The target is a DUF2922 domain-containing protein from Clostridium: MSKLLVMNFITNKGKKMNIKVKDIKPDIEEETVAEVMNAIIDKNVFLSAAGKPVEIASAQVVETTVTDIDV

The starting binder is a nanobody: EVQLVESGGGLVQPGGSLRLSCAASGRLFFIYSVGWFRQAPGKGRELVASIRIITGSTYYPDSVEGRFTISRDNAKRMVYLQMNSLRAEDTAVYYCAASNGTDSEERYRYWGQGTQVTVSS

Predicted structure:
């Protein structure tokens, strides 16, 4: 079982972007996510064709379960 | 949805002080900063103080530097503006506003109703 944090931003060009973190702790708190998203904006180290992140839009924790069908 | 409610405005003499309060409610997760803006009759709206909710970092324009202080109480979901050494030109409607991102007035998307501050002799 793995958990993926997806952090969604709006860029300075008005485009959507996201940053994903794999294998997060199961008890990650909303405050911790807010702190990380603020740091991403403040450090300004992410560059893409869509621009740089300037606005916090949303975040989700995505859980993936794999079940084999061919037994 | 973020809701902001200002309080603390009123009539004060030159040289006096007022403390404005801003109570925030709703989905506060994505709030990056809170600012105080003012608008006098016939003038544009101007930012007079802002504070980063996560870091506590503050900003003031020269017109109020040293006289106004913004502070926060995240546990109570409150932001305050202490206004000292008030002058007639500080007379305006003061608005609390919240931004979900950096460095643009357009990113202040949530606004309170405003509170009147009147400085008169």
């Amino acid at each position: 079982m793995s958990k993926l944090l997806v952090m969604n931003f709006i860029t300075n060009k008005g485009k959507k972007m996201n940053i994903k973190v794999k294998d997060i702790k199961p008890d990650i708190e909303e405050e911790t996510v807010a702190e990380v998203m603020n740091a991403i904006i403040d450090k300004n180290v992410f560059l893409s064709a869509a621009g740089k992140p300037v606005e916090i839009a949303s975040a989700q924790v995505v859980e993936t379960t794999v079940t084999d069908i061919d037994v | 949805e973020v809701q902001l409610v200002e309080s603390g405005g009123g009539l004060v003499q030159p040289g006096g002080s007022l403390r404005l309060s801003c109570a925030a409610s709703g989905r506060l997760f994505f709030i990056y900063s809170v600012g105080w803006f003012r608008q006098a009759p016939g003038k544009g709206r101007e930012l007079v103080a802002s504070i980063r909710i996560i870091t506590g970092s503050t900003y003031y324009p020269d017109s109020v530097e040293g006289r106004f202080t913004i502070s926060r109480d995240n546990a109570k979901r409150m932001v305050y503006l202490q206004m000292n050494s008030l002058r007639a030109e500080d007379t305006a409607v003061y608005y609390c506003a919240a931004s979900n991102g950096t460095d643009s007035e357009e990113r202040y998307r949530y606004w309170g109703q405003g509170t009147q501050v009147t400085v008169s002799s």

The site has a helical part, including target E30, A34, N38 and D42, and a strand running from target V54 to A59. The nanobody's CDR1 loop reaches both, CDR2 lies against the helix, and CDR3 pairs with the strand's backbone while placing two arginines by target E55. Numbering is sequential along each chain and follows no antibody scheme. All structures and changes in binding described here are predictions, not measurements.

## Candidate 1

Binder Y32 rests against target N38 and I41 and hydrogen-bonds to D42. What does the substitution Y32→W do?

It brings a predicted loss, so the starting design stays. The variant has no reliable pose, but tryptophan is bulkier and lacks the hydroxyl that probably suits the carboxylate of target D42.

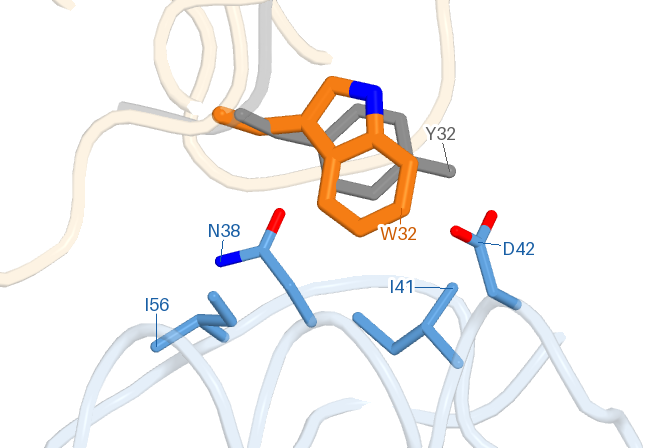
Y32→W near target N38, I41 and D42, with the old side chain gray, the new one orange and target residues blue. These views use one predicted model apiece and draw its polar contacts as dashes; the description keeps to bonds found in a majority of the models.

## Candidate 2

Binder F29 covers target E30, V33, A34 and M37, binder F30 meets target I56, and binder I54 meets target E35 and N38. How does F29→Y/F30→L/I54→V fare?

The modelled interface improves, and all three substitutions are kept. Y29 gives up target M37 but reaches S58 and A59, hydrogen-bonding to the A59 backbone. The backbones of binder L28 and Y29 also bond to target E30. L30 only grazes the strand, while binder V54 keeps the isoleucine's partners. The added hydrogen bonds may explain the gain, though no substitution is isolated.

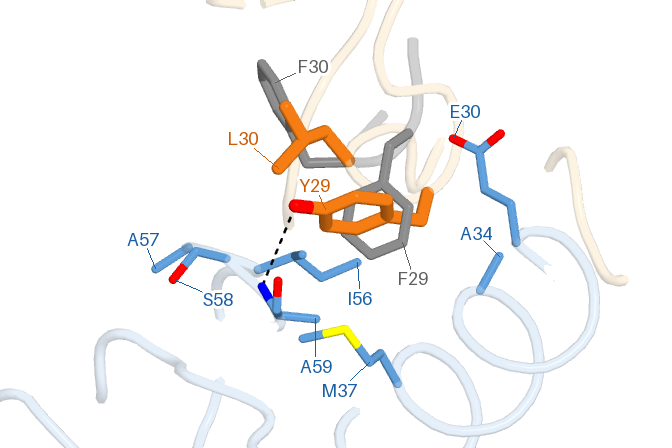
F29→Y/F30→L among target E30, A34, M37, I56 and A59.

## Candidate 3

Neither binder I53 nor Y108 touches the target consistently. What follows from I53→L/Y108→V?

The pair is predicted to be advantageous and is carried forward. Neither new residue makes a lasting contact. Elsewhere, binder V54 gains packing against target A34 and binder R107 against target E55, while binder T102 loses its packing against target V54. The effect may be indirect, as these contacts offer no clear explanation.

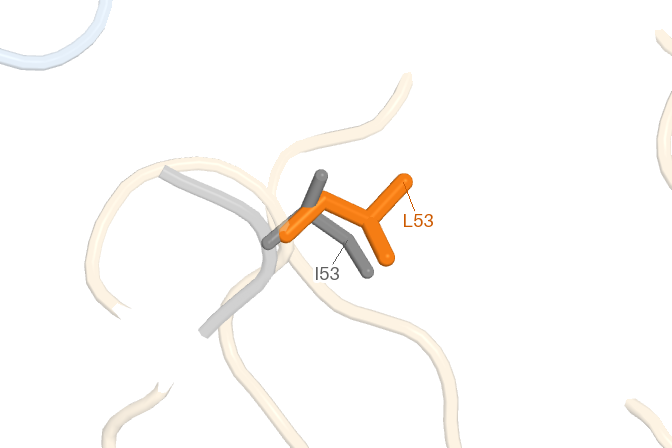
I53→L, with no target residue near enough to be drawn.

## Candidate 4

Binder R27 brushes target E30, and binder L30 brushes target I56, A57 and S58. Binder N100 hydrogen-bonds to target E55 and I56. What happens with R27→I/L30→E/N100→G?

The predicted loss is large, and the complex cannot be modelled with confidence. A new glutamate and a missing arginine may suit this acidic site poorly, and glycine may loosen CDR3.

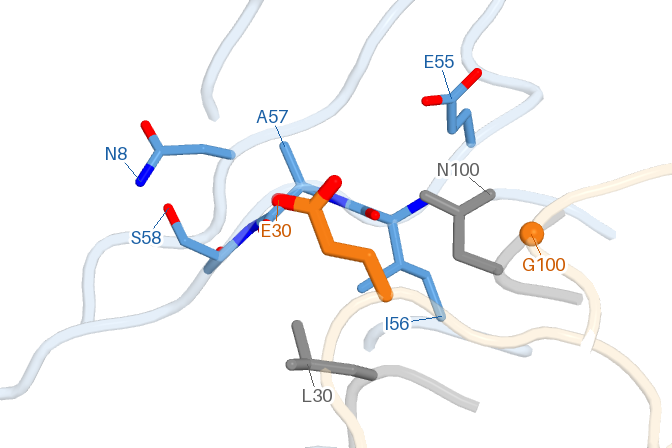
N100→G/L30→E, overlaid on the earlier pose, near target E55, I56, A57 and S58.

## Candidate 5

Binder Y32 contacts target N38, I41 and D42, and binder R109 forms a salt bridge with target E55. What is the effect of Y32→T/R109→Y?

The modelled interface deteriorates sharply, leaving no dependable pose. Threonine is probably too short to replace the ring, and tyrosine cannot supply arginine's charge. Either change could be responsible.

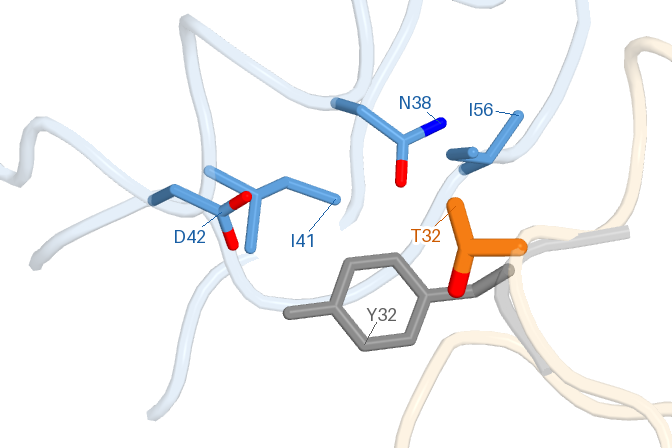
Y32→T, overlaid on the earlier pose, beside target N38, I41 and D42.

## Candidate 6

In CDR3, G101 skims target V54 and E55, T102 shares a backbone hydrogen bond with that valine, and R107 leans on both, forming a salt bridge with the glutamate. How does G101→Q/T102→F/R107→Q compare?

It is predicted to be very damaging, and its placement is uncertain. Glutamine cannot form the salt bridge, and the two larger side chains may disturb the pairing with the strand.

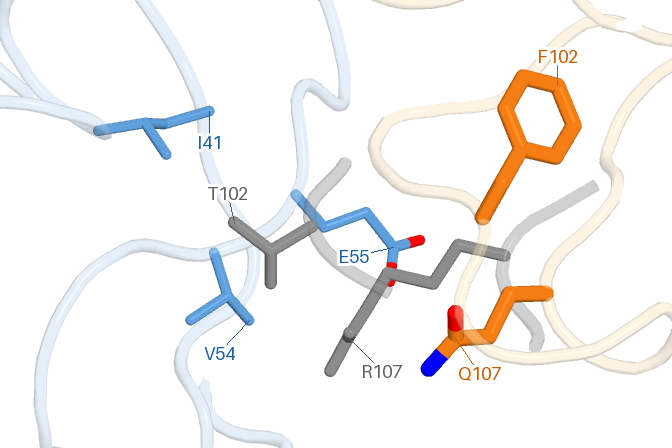
T102→F/R107→Q, overlaid on the earlier pose, with target I41, V54 and E55.

## Candidate 7

Binder L28 bonds through its backbone to target E30, binder I31 grazes target N38, and binder N100 bonds to target E55 and I56. Where does L28→Q/I31→V/N100→I lead?

It leads to a large predicted loss and a shifted pose. V31 gains a backbone bond to target N38, but Q28 loses contact and binder Y29 leaves target A34 and S58. I100 still touches target E55, with none of the former hydrogen bonds. Its branching close to the backbone may hinder strand pairing.

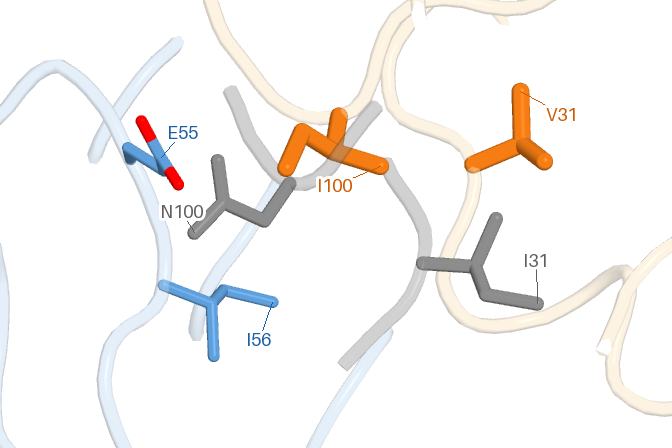
N100→I/I31→V, shown with target E55 and I56.

## Candidate 8

Binder Y29 spans the helix and strand from target E30 to A59, while binder R52 hydrogen-bonds to target N38 and pairs with the charge of D42. What comes of Y29→R/R52→K?

A steep predicted loss results, without a trustworthy pose. Arginine may fit poorly against nonpolar target V33 and A34, and lysine, though still positive, may not reach both of R52's partners.

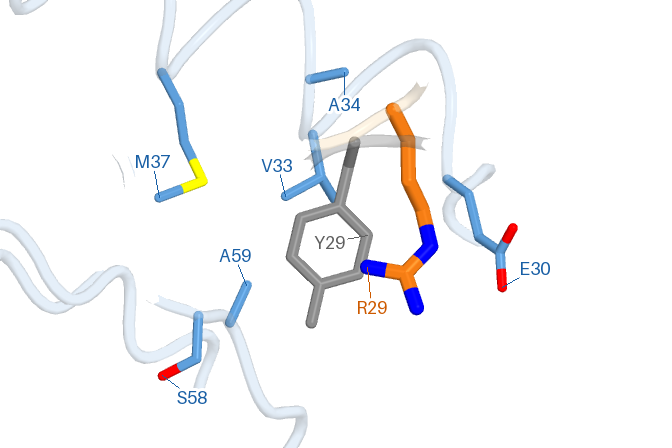
Y29→R among target E30, V33, A34 and A59.

## Candidate 9

Binder L30 lightly touches the target strand, binder T55 grazes target D42, and binder R107 engages target V54 and E55. What does L30→I/T55→K/R107→L change?

The modelled interface deteriorates. I30 settles against target I56 and K55 forms a salt bridge with target D42, but L107 hardly reaches the strand. Hydrogen bonds from CDR1 to target E30 and from binder N100 to target E55 also disappear. The new contacts apparently fail to offset these losses and that of R107's salt bridge.

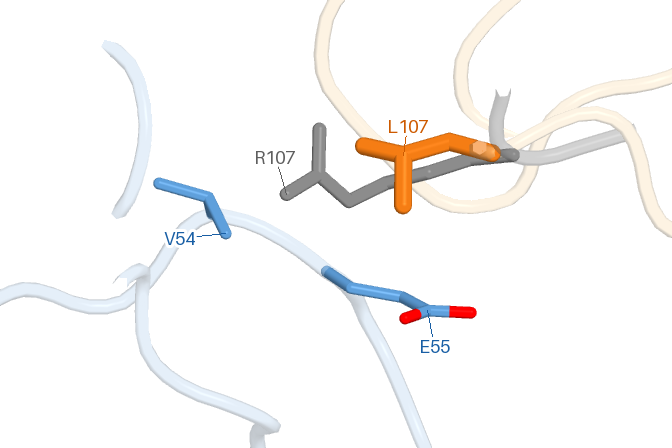
R107→L beside target V54 and E55.

## Candidate 10

The backbone of binder L28 bonds to target E30, and binder Y32 meets target N38, I41 and D42. How does L28→I/Y32→W turn out?

It is predicted to be highly damaging, and no convincing pose emerges. This agrees with the earlier result for tryptophan alone, although I28 may contribute.

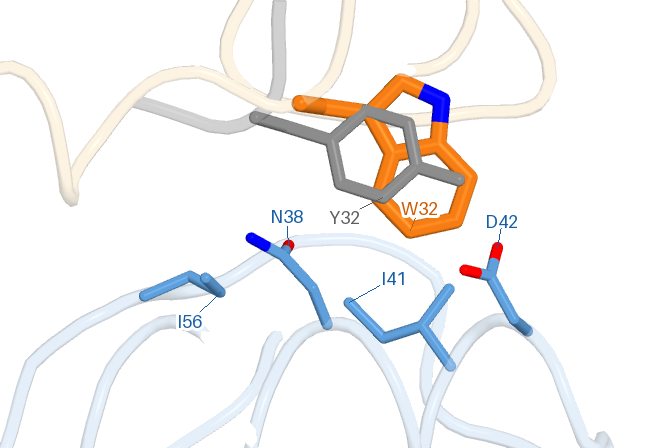
Y32→W with target N38, I41, D42 and I56.

## Candidate 11

Binder V54 sits against target A34, E35 and N38, and binder R109 pairs with target E55. What about V54→Y/R109→N?

The result is a predicted loss. Y54 keeps the valine's partners, but N109 makes no stable contact, and binder Y29 and N100 lose their hydrogen bonds to target A59 and E55, respectively. The missing salt bridge is a plausible cause, though the larger ring could also matter.

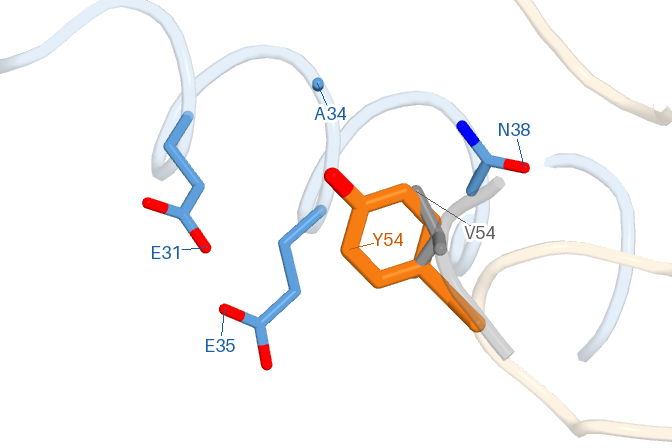
V54→Y against target E31, A34, E35 and N38.

## Candidate 12

Binder L28 and Y29 bond to target E30, with Y29 also reaching target A59, and binder N100 bonds to target E55 and I56. How does the interface respond to L28→T/Y29→F/N100→S?

Predicted binding is about unchanged, and the best design so far stays. T28 loses contact and F29 packs only against target E30 and A59, while S100 keeps a hydrogen bond to target E55 and the backbone pairing with I56. A smaller residue at 100 might offset the losses in CDR1.

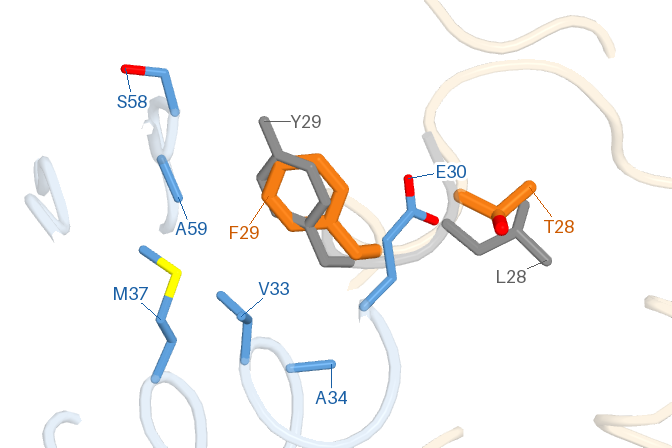
Y29→F/L28→T near target E30, V33, A34 and A59.

## Candidate 13

Binder Y29 links target E30 and A59, while binder N100 and T102 pair with the backbone of target I56 and V54. What does Y29→F/N100→L/T102→S bring?

The set is predicted to be tolerated, with no clear gain, and is not kept. F29 touches target E30, V33 and A59 without hydrogen bonds. L100 and S102 both preserve the backbone pairing, which suggests that it does not depend on the original side chains.

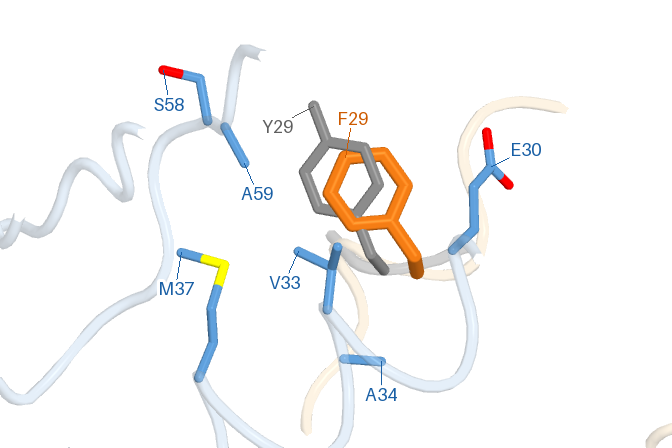
Y29→F beside target E30, V33, S58 and A59.

## Candidate 14

Binder N100 lies against target E55 and hydrogen-bonds to both that residue and the backbone of target I56. What does N100→A do alone?

It gives a predicted gain and joins the best design so far. A100 loses the side-chain hydrogen bonds but keeps the packing and the backbone pairing, and binder T102 again packs against target V54. Asparagine's bonds may not have repaid the cost of removing its amide from water, and a methyl group may let the loop sit more snugly.

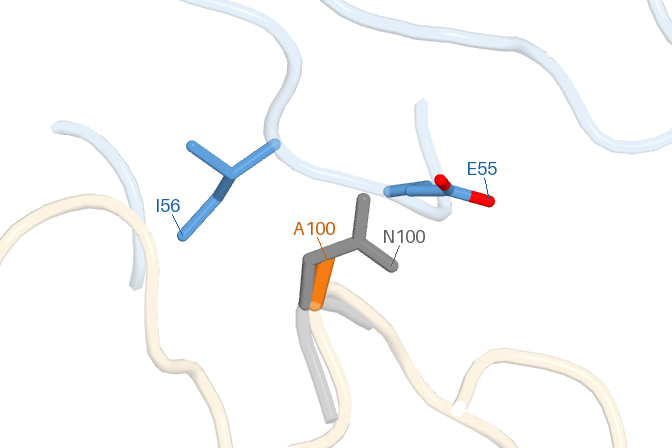
N100→A next to target E55 and I56.

## Candidate 15

Binder Y29 bridges helix and strand, binder V54 rests on target A34, E35 and N38, and binder R107 pairs with target E55. How does Y29→E/V54→M/R107→N fare?

The modelled interface deteriorates greatly, and the pose is unresolved. Losing the ring while making the binder more negative near target E30 and E55 is a likely reason. Methionine's part is unknown.

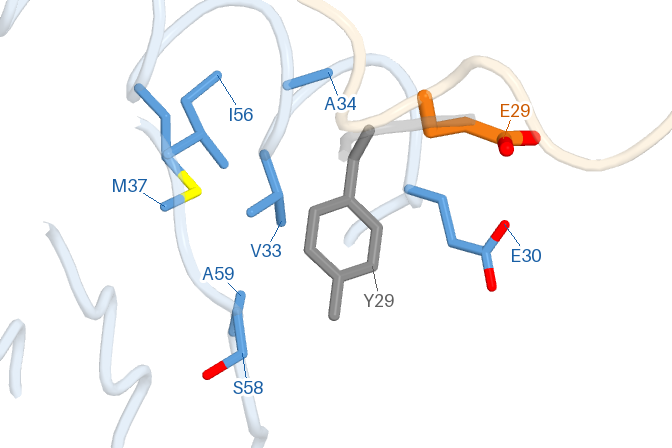
Y29→E among target E30, V33, M37 and A59.

## Candidate 16

Binder Y29 bonds to target E30 and A59, binder L30 skims the strand, and binder R107 contacts target V54 and E55. What follows from Y29→F/L30→G/R107→D?

There is a large predicted loss, with no reliable placement. Aspartate would be expected to repel target E55, and glycine may make CDR1 too flexible.

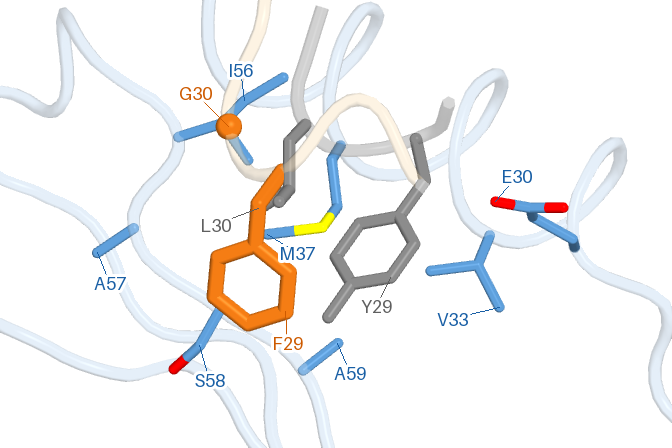
Y29→F/L30→G, overlaid on the earlier pose, near target E30, V33, I56 and A59.

## Candidate 17

Binder Y29 nestles among target E30, V33, A34, S58 and A59, with its hydroxyl bonded to the A59 backbone. What does Y29→F do by itself?

It is predicted to be severely damaging, and the pose becomes uncertain. Only the hydroxyl is removed, which points to its hydrogen bond. Yet phenylalanine is tolerated alongside other substitutions in candidates 12 and 13, so the cost seems to depend on context in a way the contacts do not explain.

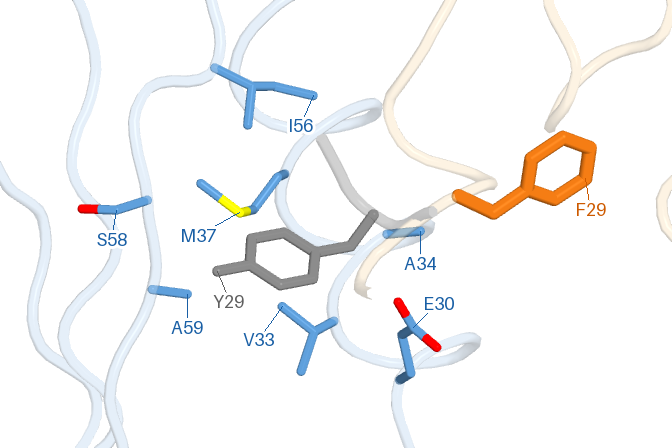
Y29→F, overlaid on the earlier pose, with target E30, V33, A34, S58 and A59.

## The resulting design

Candidate 14 is the best overall. It carries F29→Y/F30→L/I53→L/I54→V/N100→A/Y108→V, with a confidently modelled interface and a large predicted gain over the start.

Its sequence is: EVQLVESGGGLVQPGGSLRLSCAASGRLYLIYSVGWFRQAPGKGRELVASIRLVTGSTYYPDSVEGRFTISRDNAKRMVYLQMNSLRAEDTAVYYCAASAGTDSEERVRYWGQGTQVTVSS

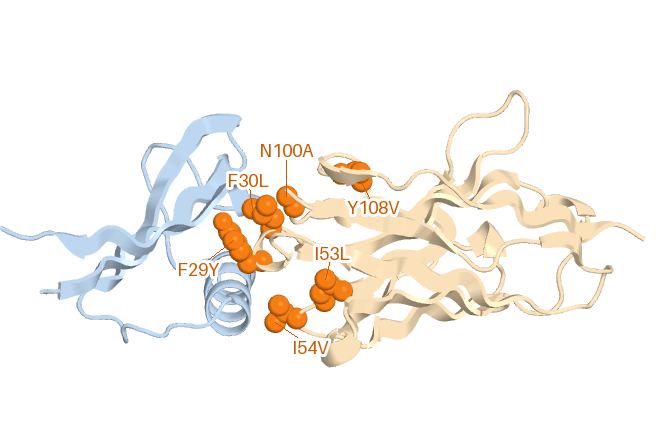
The whole final complex, with the target pale blue, the binder pale orange and side chains that differ from the start as orange spheres.

## What this target wants

Along the helix, the predictions favor tyrosines at binder positions 29 and 32, the first reaching across to the backbone of target A59 and the second bonding to target D42. Binder R52 adds a salt bridge to that aspartate, and a compact valine at binder position 54 covers target A34, E35 and N38.

Along the strand, they favor backbone pairing through binder positions 100 and 102, with alanine preferred to asparagine at 100 and threonine or serine accommodated at 102. Binder R107 and R109 complement target E55. Every candidate replacing either shows a predicted loss, although neither is changed alone.

The predictions argue against tryptophan at binder position 32 and, in the final design, phenylalanine at 29. Less certainly, because the evidence comes from combined substitutions, they also disfavor charged residues at 29, added acidic side chains, glycine at 30 or 100, isoleucine at 100, and extra bulk at 101 and 102.